The target is the ribonuclease P protein component from Marinilabiliaceae.

Target sequence: MHQSGFTFGKSEKLCRRKIIDQLFGKGNSFLAFPLKVQFLFTELPEDVPAQVMFSVSKRRFKRAVKRNLLKRRMREAFRLNKHQLHECAQSKSLQMAIAFIYIGDSILDYHTIEKGMKKALIKLTDEMKKNDTIQSRD

Starting binder sequence: QSAFEKFFEENEEDLQEVLNHLEKHGLEEAIKYFKEFRKRAPNISEEEYEQFLEVIEDLAFLKKDLDEDQ

Computed backbone of the complex, before any changes:
């Protein structure tokens, strides 16, 4: 069945405090400039492969307009490129919580943010393959 | 390609280790580790150094920022 991989719905939004606490408390992370990616394989309250949040520092970007612009660019980059991550997670019956944290020094253009997002999604897919190998040895 | 982007690409593994120190040992140890890294990489500009220090601080206070938005 072909699934539309280019939408980003309310069920894909990470907003549960308990899951966010677990994500930052016991999740893992890596860099994919201009993003720091925090992730945790965990059951989610929705029937989706991933719930995602986007974060931009209030300390470095004091204007809400700029933070929202960066969040929209990150969200759009994820929306357009998430389909392989979703297919991999669905095939493995895995769910994950993800935080994309903006660490660029300025308002970077969409192309640069999308390049980092594509790298992040490849690394997340690699992490799913590692997770499956570890669990199968049990 | 910005200078900061090239800085990240050239130093990704070491910058990841700085952030690992932040997550395991807190802000002070991460800054200490980053200062030692800079001594081994003297070609890093003062601007790049200061910019990544801001990243370390942002990440150190990320959880507090999320809590305040509740």

Every structure and outcome here is a computer prediction, and none has been confirmed by experiment.

## Candidate 1

The starting binder is our first template, the best design so far, and we mutate its phenylalanine 4 to leucine and glutamine 16 to asparagine. Against the target, this candidate is predicted to perform on par with the template. Leu4 still rests on the target's Phe33 and Asp105. Asn16 gives up contact with target Phe30 but keeps the hydrogen bond to the neighbouring Leu31 backbone. A salt bridge from binder Glu9 to target Lys115 disappears at no evident cost. The template stays.

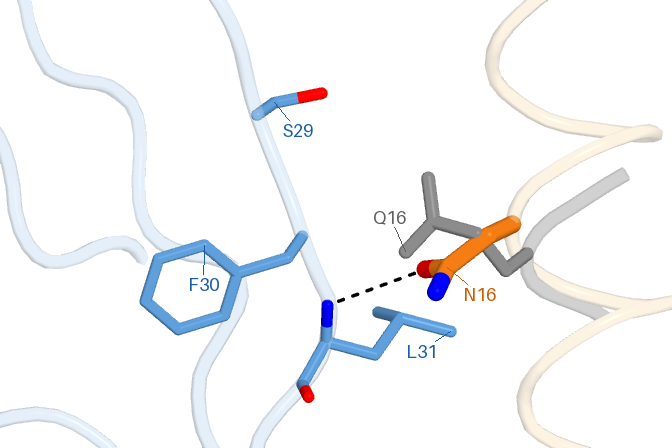
Glutamine 16 to asparagine, with the old side chain gray, the new one orange, and target Ser29, Phe30 and Leu31 blue. In every panel, a dashed line is a polar contact in that particular model; the text goes by what most predictions agree on, which may be fewer bonds.

## Candidate 2

If the binder instead takes phenylalanine 4 to tryptophan and glutamine 16 to histidine, the complex is expected to be far less stable. Trp4 keeps the same partners, whereas His16 only grazes the target and loses the hydrogen bond to its Leu31 backbone. Elsewhere, binder Glu9 loses its salt bridge and binder Glu68 gains one with target Lys58. Position 16 is the likelier cause, though neither mutation is tested alone.

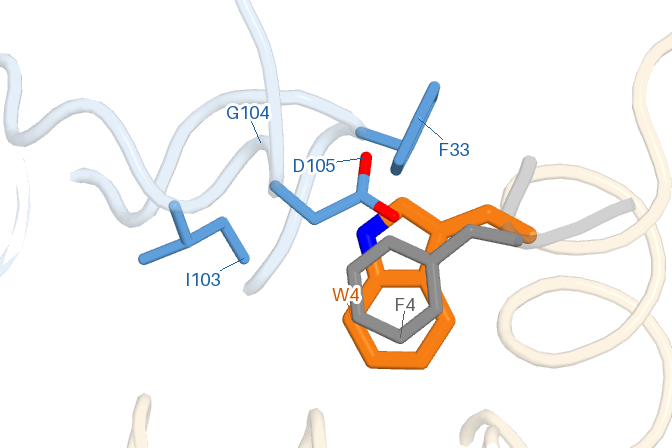
Phenylalanine 4 to tryptophan, beside target Phe33, Ile103 and Asp105.

## Candidate 3

The next change is aspartate 58 to asparagine, and the predicted verdict is neutral for binding. Asp58 hydrogen-bonds to target Ser57 and pairs with target Arg60, while the uncharged Asn58 merely lies against that serine. Perhaps those polar bonds earn little more than it costs to strip water from a carboxylate. We keep Asp58.

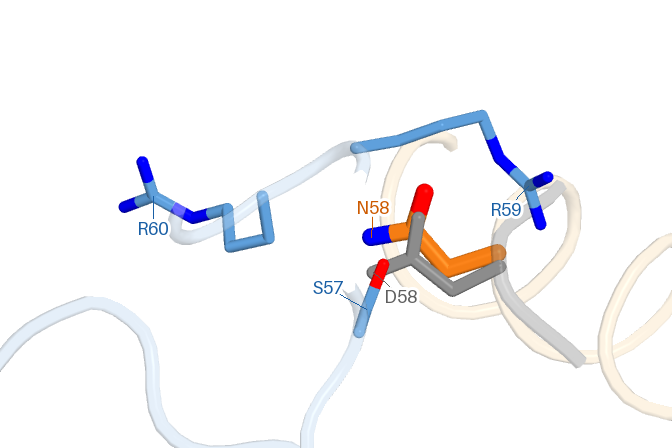
Aspartate 58 to asparagine, with target Ser57, Arg59 and Arg60.

## Candidate 4

With phenylalanine 4 to histidine and glutamate 12 to phenylalanine, the modelled binder performs worse than the template. His4 retains the old contacts. Phe12 settles on target Leu31 but cannot replace the glutamate's salt bridges to target Lys119 and Lys123, and binder Glu9 again loses its bridge. Leaving those two lysines without a partner plausibly outweighs the new hydrophobic contact.

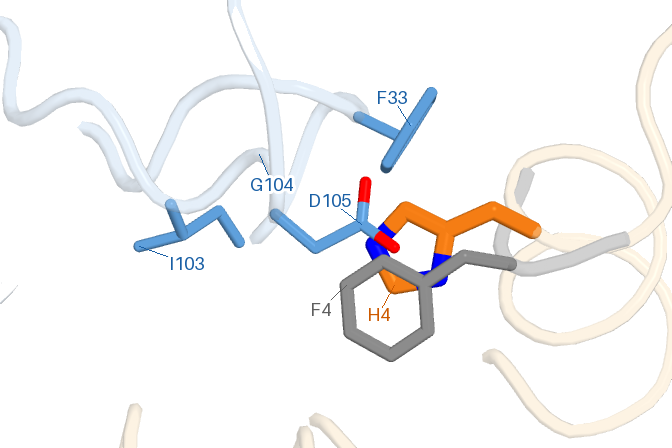
Phenylalanine 4 to histidine, near target Phe33, Ile103 and Asp105.

## Candidate 5

Suppose we mutate phenylalanine 61 to tyrosine and leucine 66 to phenylalanine. The complex is predicted to be less stable. Tyr61 lies along target Arg59 just as the phenylalanine does. Leu66 touches both Phe24 and Met53 of the target, but Phe66 keeps only the methionine, suggesting that a flat ring fits here less well than a branched chain.

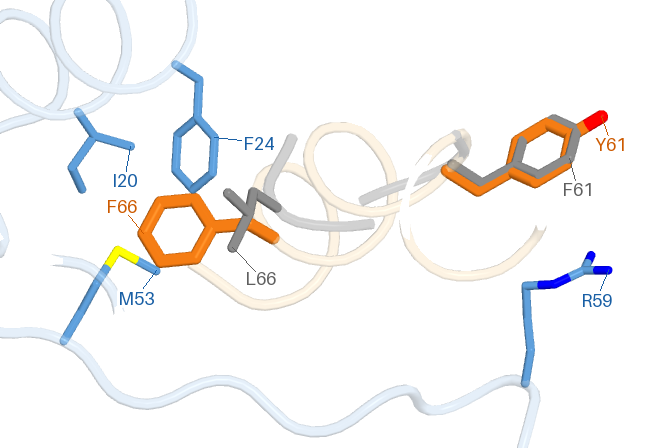
Leucine 66 to phenylalanine and phenylalanine 61 to tyrosine, with target Ile20, Phe24, Met53 and Arg59.

## Candidate 6

For aspartate 69 to methionine, the computed verdict on binding is neutral. A salt bridge to target Lys58 gives way to nonpolar contact with target Met53. The exchange appears roughly even, so the template keeps its aspartate.

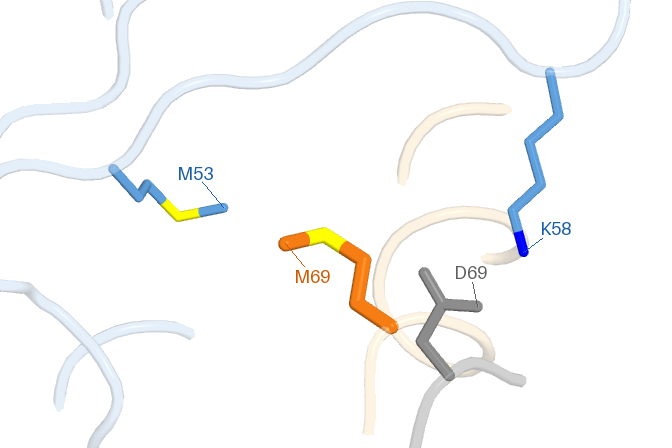
Aspartate 69 to methionine, with target Met53 and Lys58.

## Candidate 7

The glutamate 23 to leucine candidate is predicted to bind worse than the template. Glu23 makes a hydrogen bond to target Ser29 and a salt bridge to target Lys36. Leucine can make neither and finds no lasting contact in their place, so this spot seems to call for a polar partner.

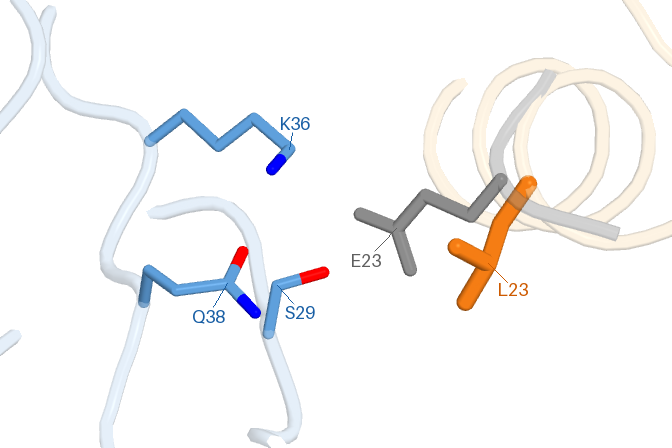
Glutamate 23 to leucine, with target Ser29, Lys36 and Gln38.

## Candidate 8

Given glutamate 9 to glutamine and leucine 66 to threonine, we can expect a less stable complex. Gln9 lets go of target Lys115, and the short, polar Thr66 leaves target Phe24 and Met53, only brushing nearby Ile20. Since candidate 1 sheds the Glu9 bridge without apparent harm, the missing hydrophobic contact is the more probable cause.

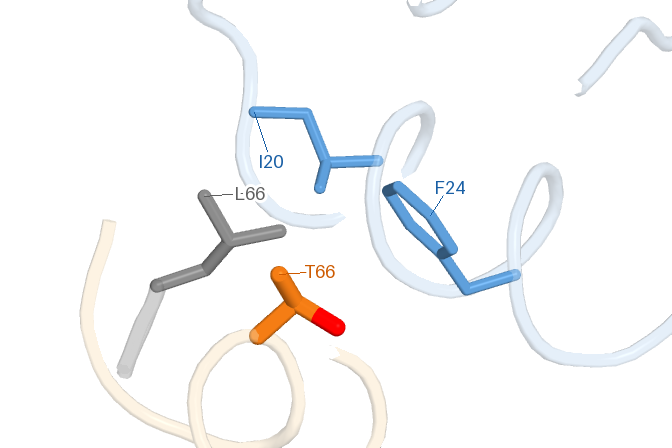
Leucine 66 to threonine, near target Ile20 and Phe24, with the old binder overlaid on the new pose.

## Candidate 9

Now take phenylalanine 4 to aspartate with aspartate 67 to valine. The prediction is neutral for binding. Asp4 still touches target Phe33, though it sits near the like charge of target Asp105. Val67 drops the salt bridge to target Arg17, and binder Glu9 loses its bridge too. These contacts look unfavorable and do not explain the tolerance. Neither mutation is kept.

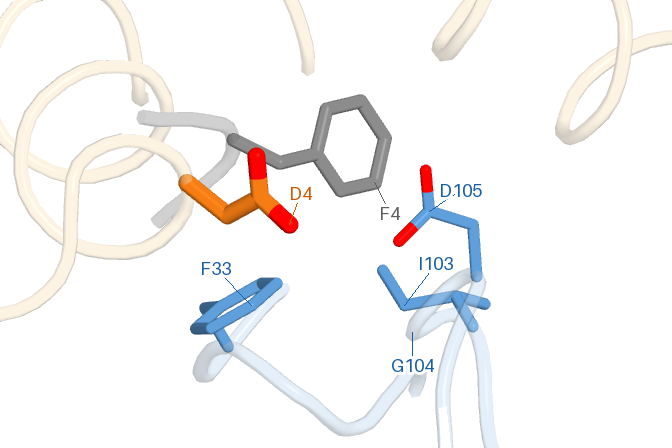
Phenylalanine 4 to aspartate, beside target Phe33, Ile103 and Asp105.

## Candidate 10

Against the target, the phenylalanine 61 to glutamate candidate is predicted to outperform the template. The ring lies on target Arg59, whereas Glu61 hardly reaches it. Meanwhile binder Glu54 gains a salt bridge to that arginine, plus backbone hydrogen bonds to target Arg59 and Arg60. The benefit may be indirect: removing the ring could let this basic loop settle against the binder, helped by the added negative charge. This becomes the template.

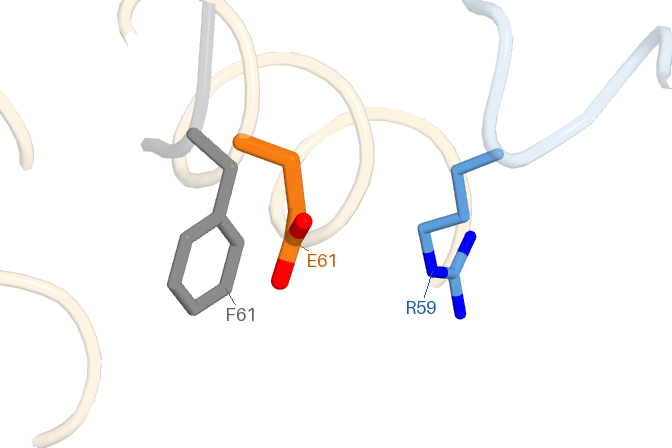
Phenylalanine 61 to glutamate, beside target Arg59.

## Candidate 11

Assuming we then mutate valine 55 to isoleucine, the modelled complex becomes less stable. Both side chains rest on target Ile103, but hydrogen bonds vanish between binder Glu54 and target Arg60, and between binder Asp65 and the target's Lys58 backbone. One extra carbon may be enough to nudge the helix out of place.

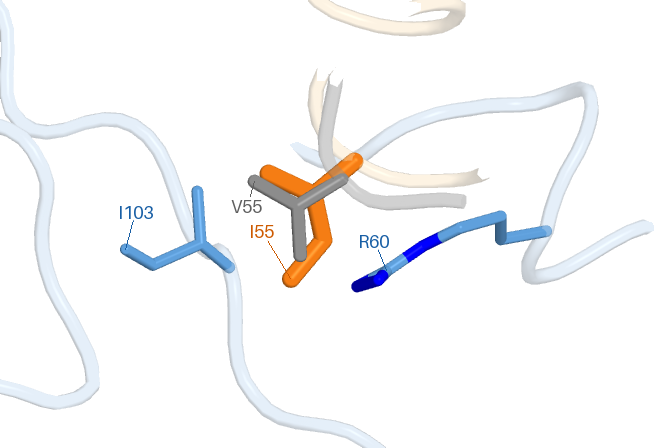
Valine 55 to isoleucine, with target Arg60 and Ile103.

## Candidate 12

The change here is glutamate 68 to alanine, and it is computed to be destabilizing for binding. In the current template, Glu68 forms a salt bridge with target Lys58. Alanine has neither the reach nor the charge to replace it, which probably accounts for the decline.

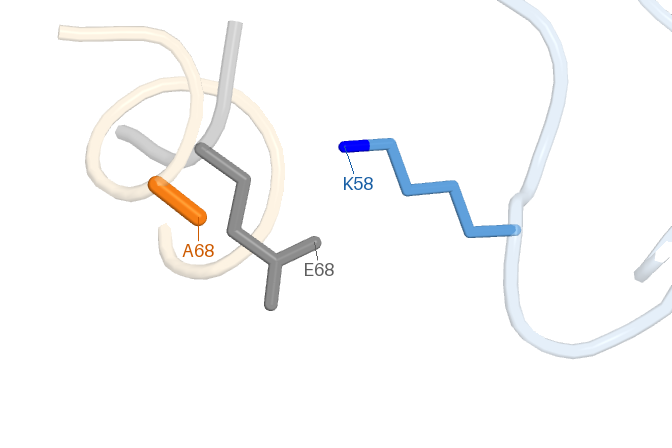
Glutamate 68 to alanine, beside target Lys58.

## Candidate 13

With valine 55 to methionine, the binder is predicted to perform far worse than the template. Met55 still meets target Ile103, and binder Leu66 picks up target Met53, but binder Glu54 loses its salt bridge and backbone hydrogen bonds to the target's basic loop. As with isoleucine, a larger side chain seems to keep the local contact while disturbing the neighbours.

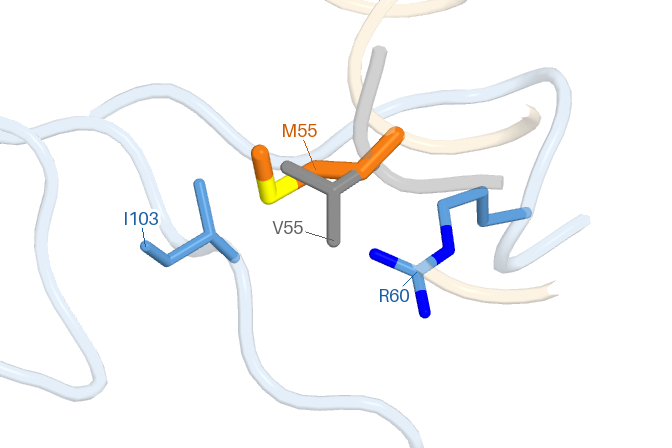
Valine 55 to methionine, with target Arg60 and Ile103.

## Candidate 14

If we mutate glutamate 5 to tryptophan, the complex is expected to be much less stable. Trp5 stays on target Phe33 but forfeits a salt bridge to target Lys115. On the binder's third helix, Glu54 loses its backbone hydrogen bonds and Asp58 its hydrogen bond to target Ser57. Such distant effects suggest that the bulky ring shifts how the whole binder sits.

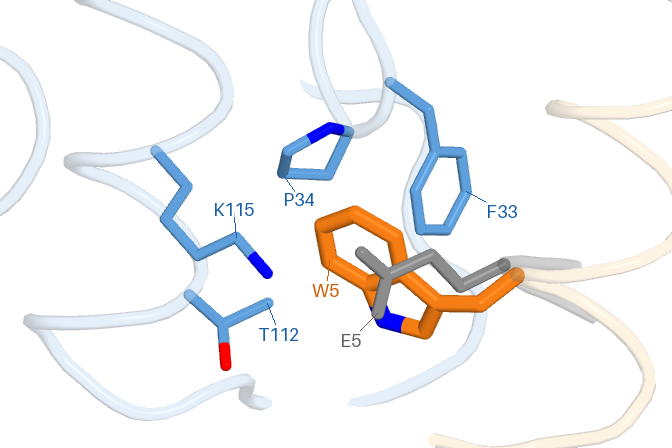
Glutamate 5 to tryptophan, among target Phe33, Pro34, Thr112 and Lys115.

## Candidate 15

For glutamate 12 to lysine together with aspartate 67 to methionine, the predicted verdict is weaker binding. Lys12 brings a positive charge toward target Lys119 and Lys123 and loses both salt bridges. Met67 trades the bridge to target Arg17 for contact with target Asp21, and several other contacts rearrange. Because candidate 9 tolerates losing Asp67, the charge reversal is the stronger suspect.

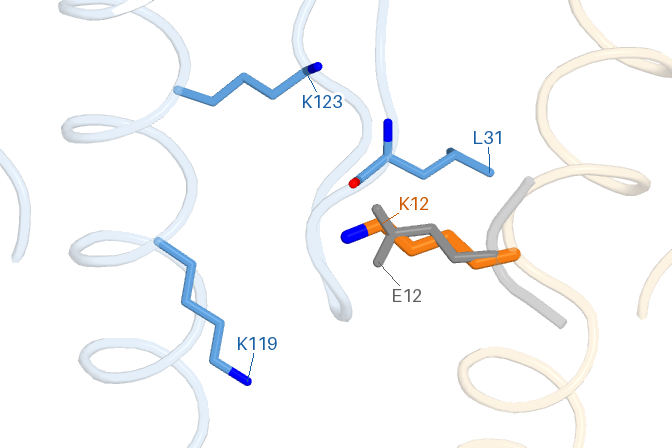
Glutamate 12 to lysine, with target Leu31, Lys119 and Lys123.

## Candidate 16

Carrying glutamate 5 to glutamine and glutamate 57 to tyrosine, this candidate is predicted to bind better than the template. Gln5 keeps target Phe33 without the Lys115 bridge, Tyr57 takes over the glutamate's contact with target Arg59, and binder Glu12 gains contact with target Leu31. An aromatic ring can pair well with arginine, but we cannot credit either mutation alone.

Binder Leu62 leaves target Ile101, and binder Glu54 loses its backbone hydrogen bonds, so those bonds are unlikely to explain the earlier setbacks by themselves. Both mutations join Glu61 in the template.

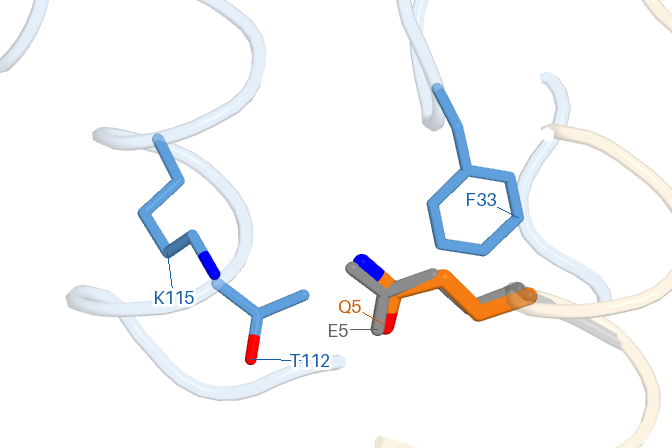
Glutamate 5 to glutamine, with target Phe33, Thr112 and Lys115.

## Candidate 17

Should the binder acquire glutamate 23 to aspartate and lysine 32 to glutamine, the complex is predicted to be less stable. Asp23 keeps the bonds to target Ser29 and Lys36, and binder position 32 has no persistent contact before or after. The only visible loss is a distant salt bridge from binder Asp69 to target Lys58, so the contacts offer no clear explanation.

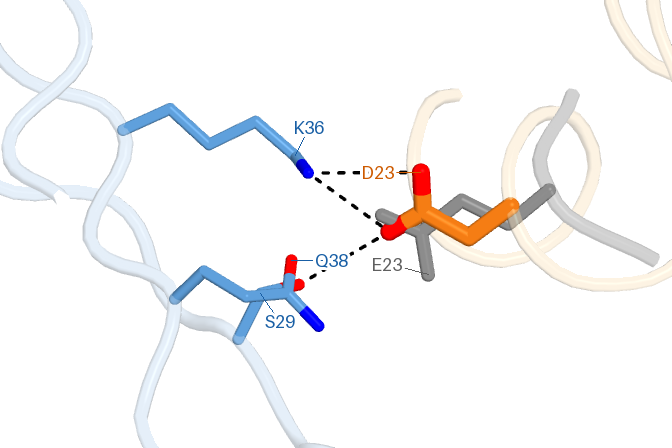
Glutamate 23 to aspartate, with target Ser29, Lys36 and Gln38.

## Candidate 18

The changes are glutamate 12 to aspartate and glutamine 16 to lysine, and the computed verdict is strongly destabilizing for binding. Asp12 keeps the charge but apparently lacks the reach to bridge target Lys119 and Lys123. Lys16 loses the close fit against target Phe30 and Leu31, along with the backbone hydrogen bond. Binder Asp65 and Glu68 also release target Lys58. Either mutation, or both, could be responsible.

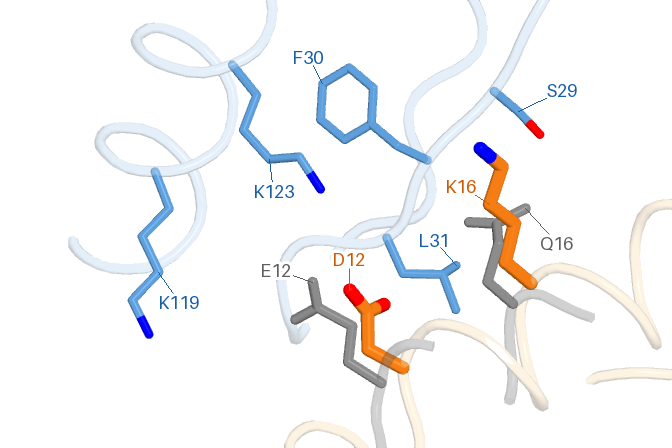
Glutamine 16 to lysine and glutamate 12 to aspartate, with target Ser29, Phe30, Leu31, Lys119 and Lys123.

## The resulting design

The best design overall is candidate 16, which carries glutamate 5 to glutamine, glutamate 57 to tyrosine and phenylalanine 61 to glutamate. It is predicted to bind far better than the starting binder, and its interface is modelled with confidence.

Final binder sequence: QSAFQKFFEENEEDLQEVLNHLEKHGLEEAIKYFKEFRKRAPNISEEEYEQFLEVIYDLAELKKDLDEDQ

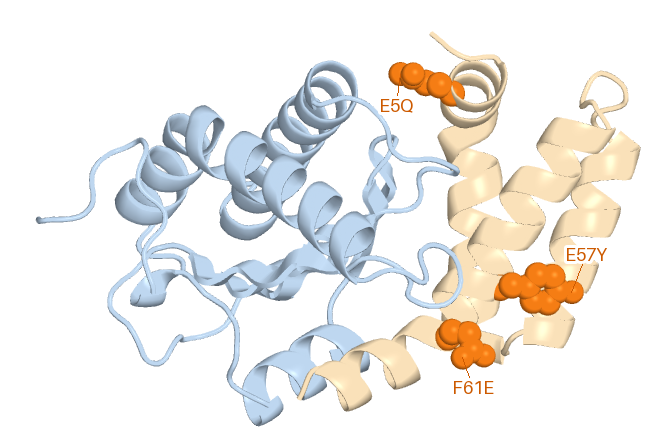
The whole final complex, with the target pale blue, the binder pale orange, and side chains that differ from the start as orange spheres.

So what does this target want? Along the binder's first helix, the predictions favor a glutamate at 12 that reaches target Lys119 and Lys123, an amide at 16 for the target's Leu31 backbone, and a glutamate at 23 for target Ser29 and Lys36. Glutamine serves at binder position 5, while position 4 appears fairly tolerant. Binder Phe8, Leu19, Leu59 and Leu62 supply nonpolar contact, though no candidate varies them.

Along the third helix, the predictions favor a compact valine at 55 on target Ile103 and a leucine at 66 on target Phe24. Around the target's basic loop, Lys58 to Arg60, they favor an acidic binder surface that includes Glu54, Glu61 and Glu68, with Tyr57 alongside.

They argue against extra bulk at binder position 55, tryptophan at 5, phenylalanine at 61, and removing the acid at 23 or 68. With less certainty, since the mutations come in pairs, they also discourage replacing Glu12, putting histidine or lysine at 16, and exchanging Leu66 for a ring or a small polar side chain.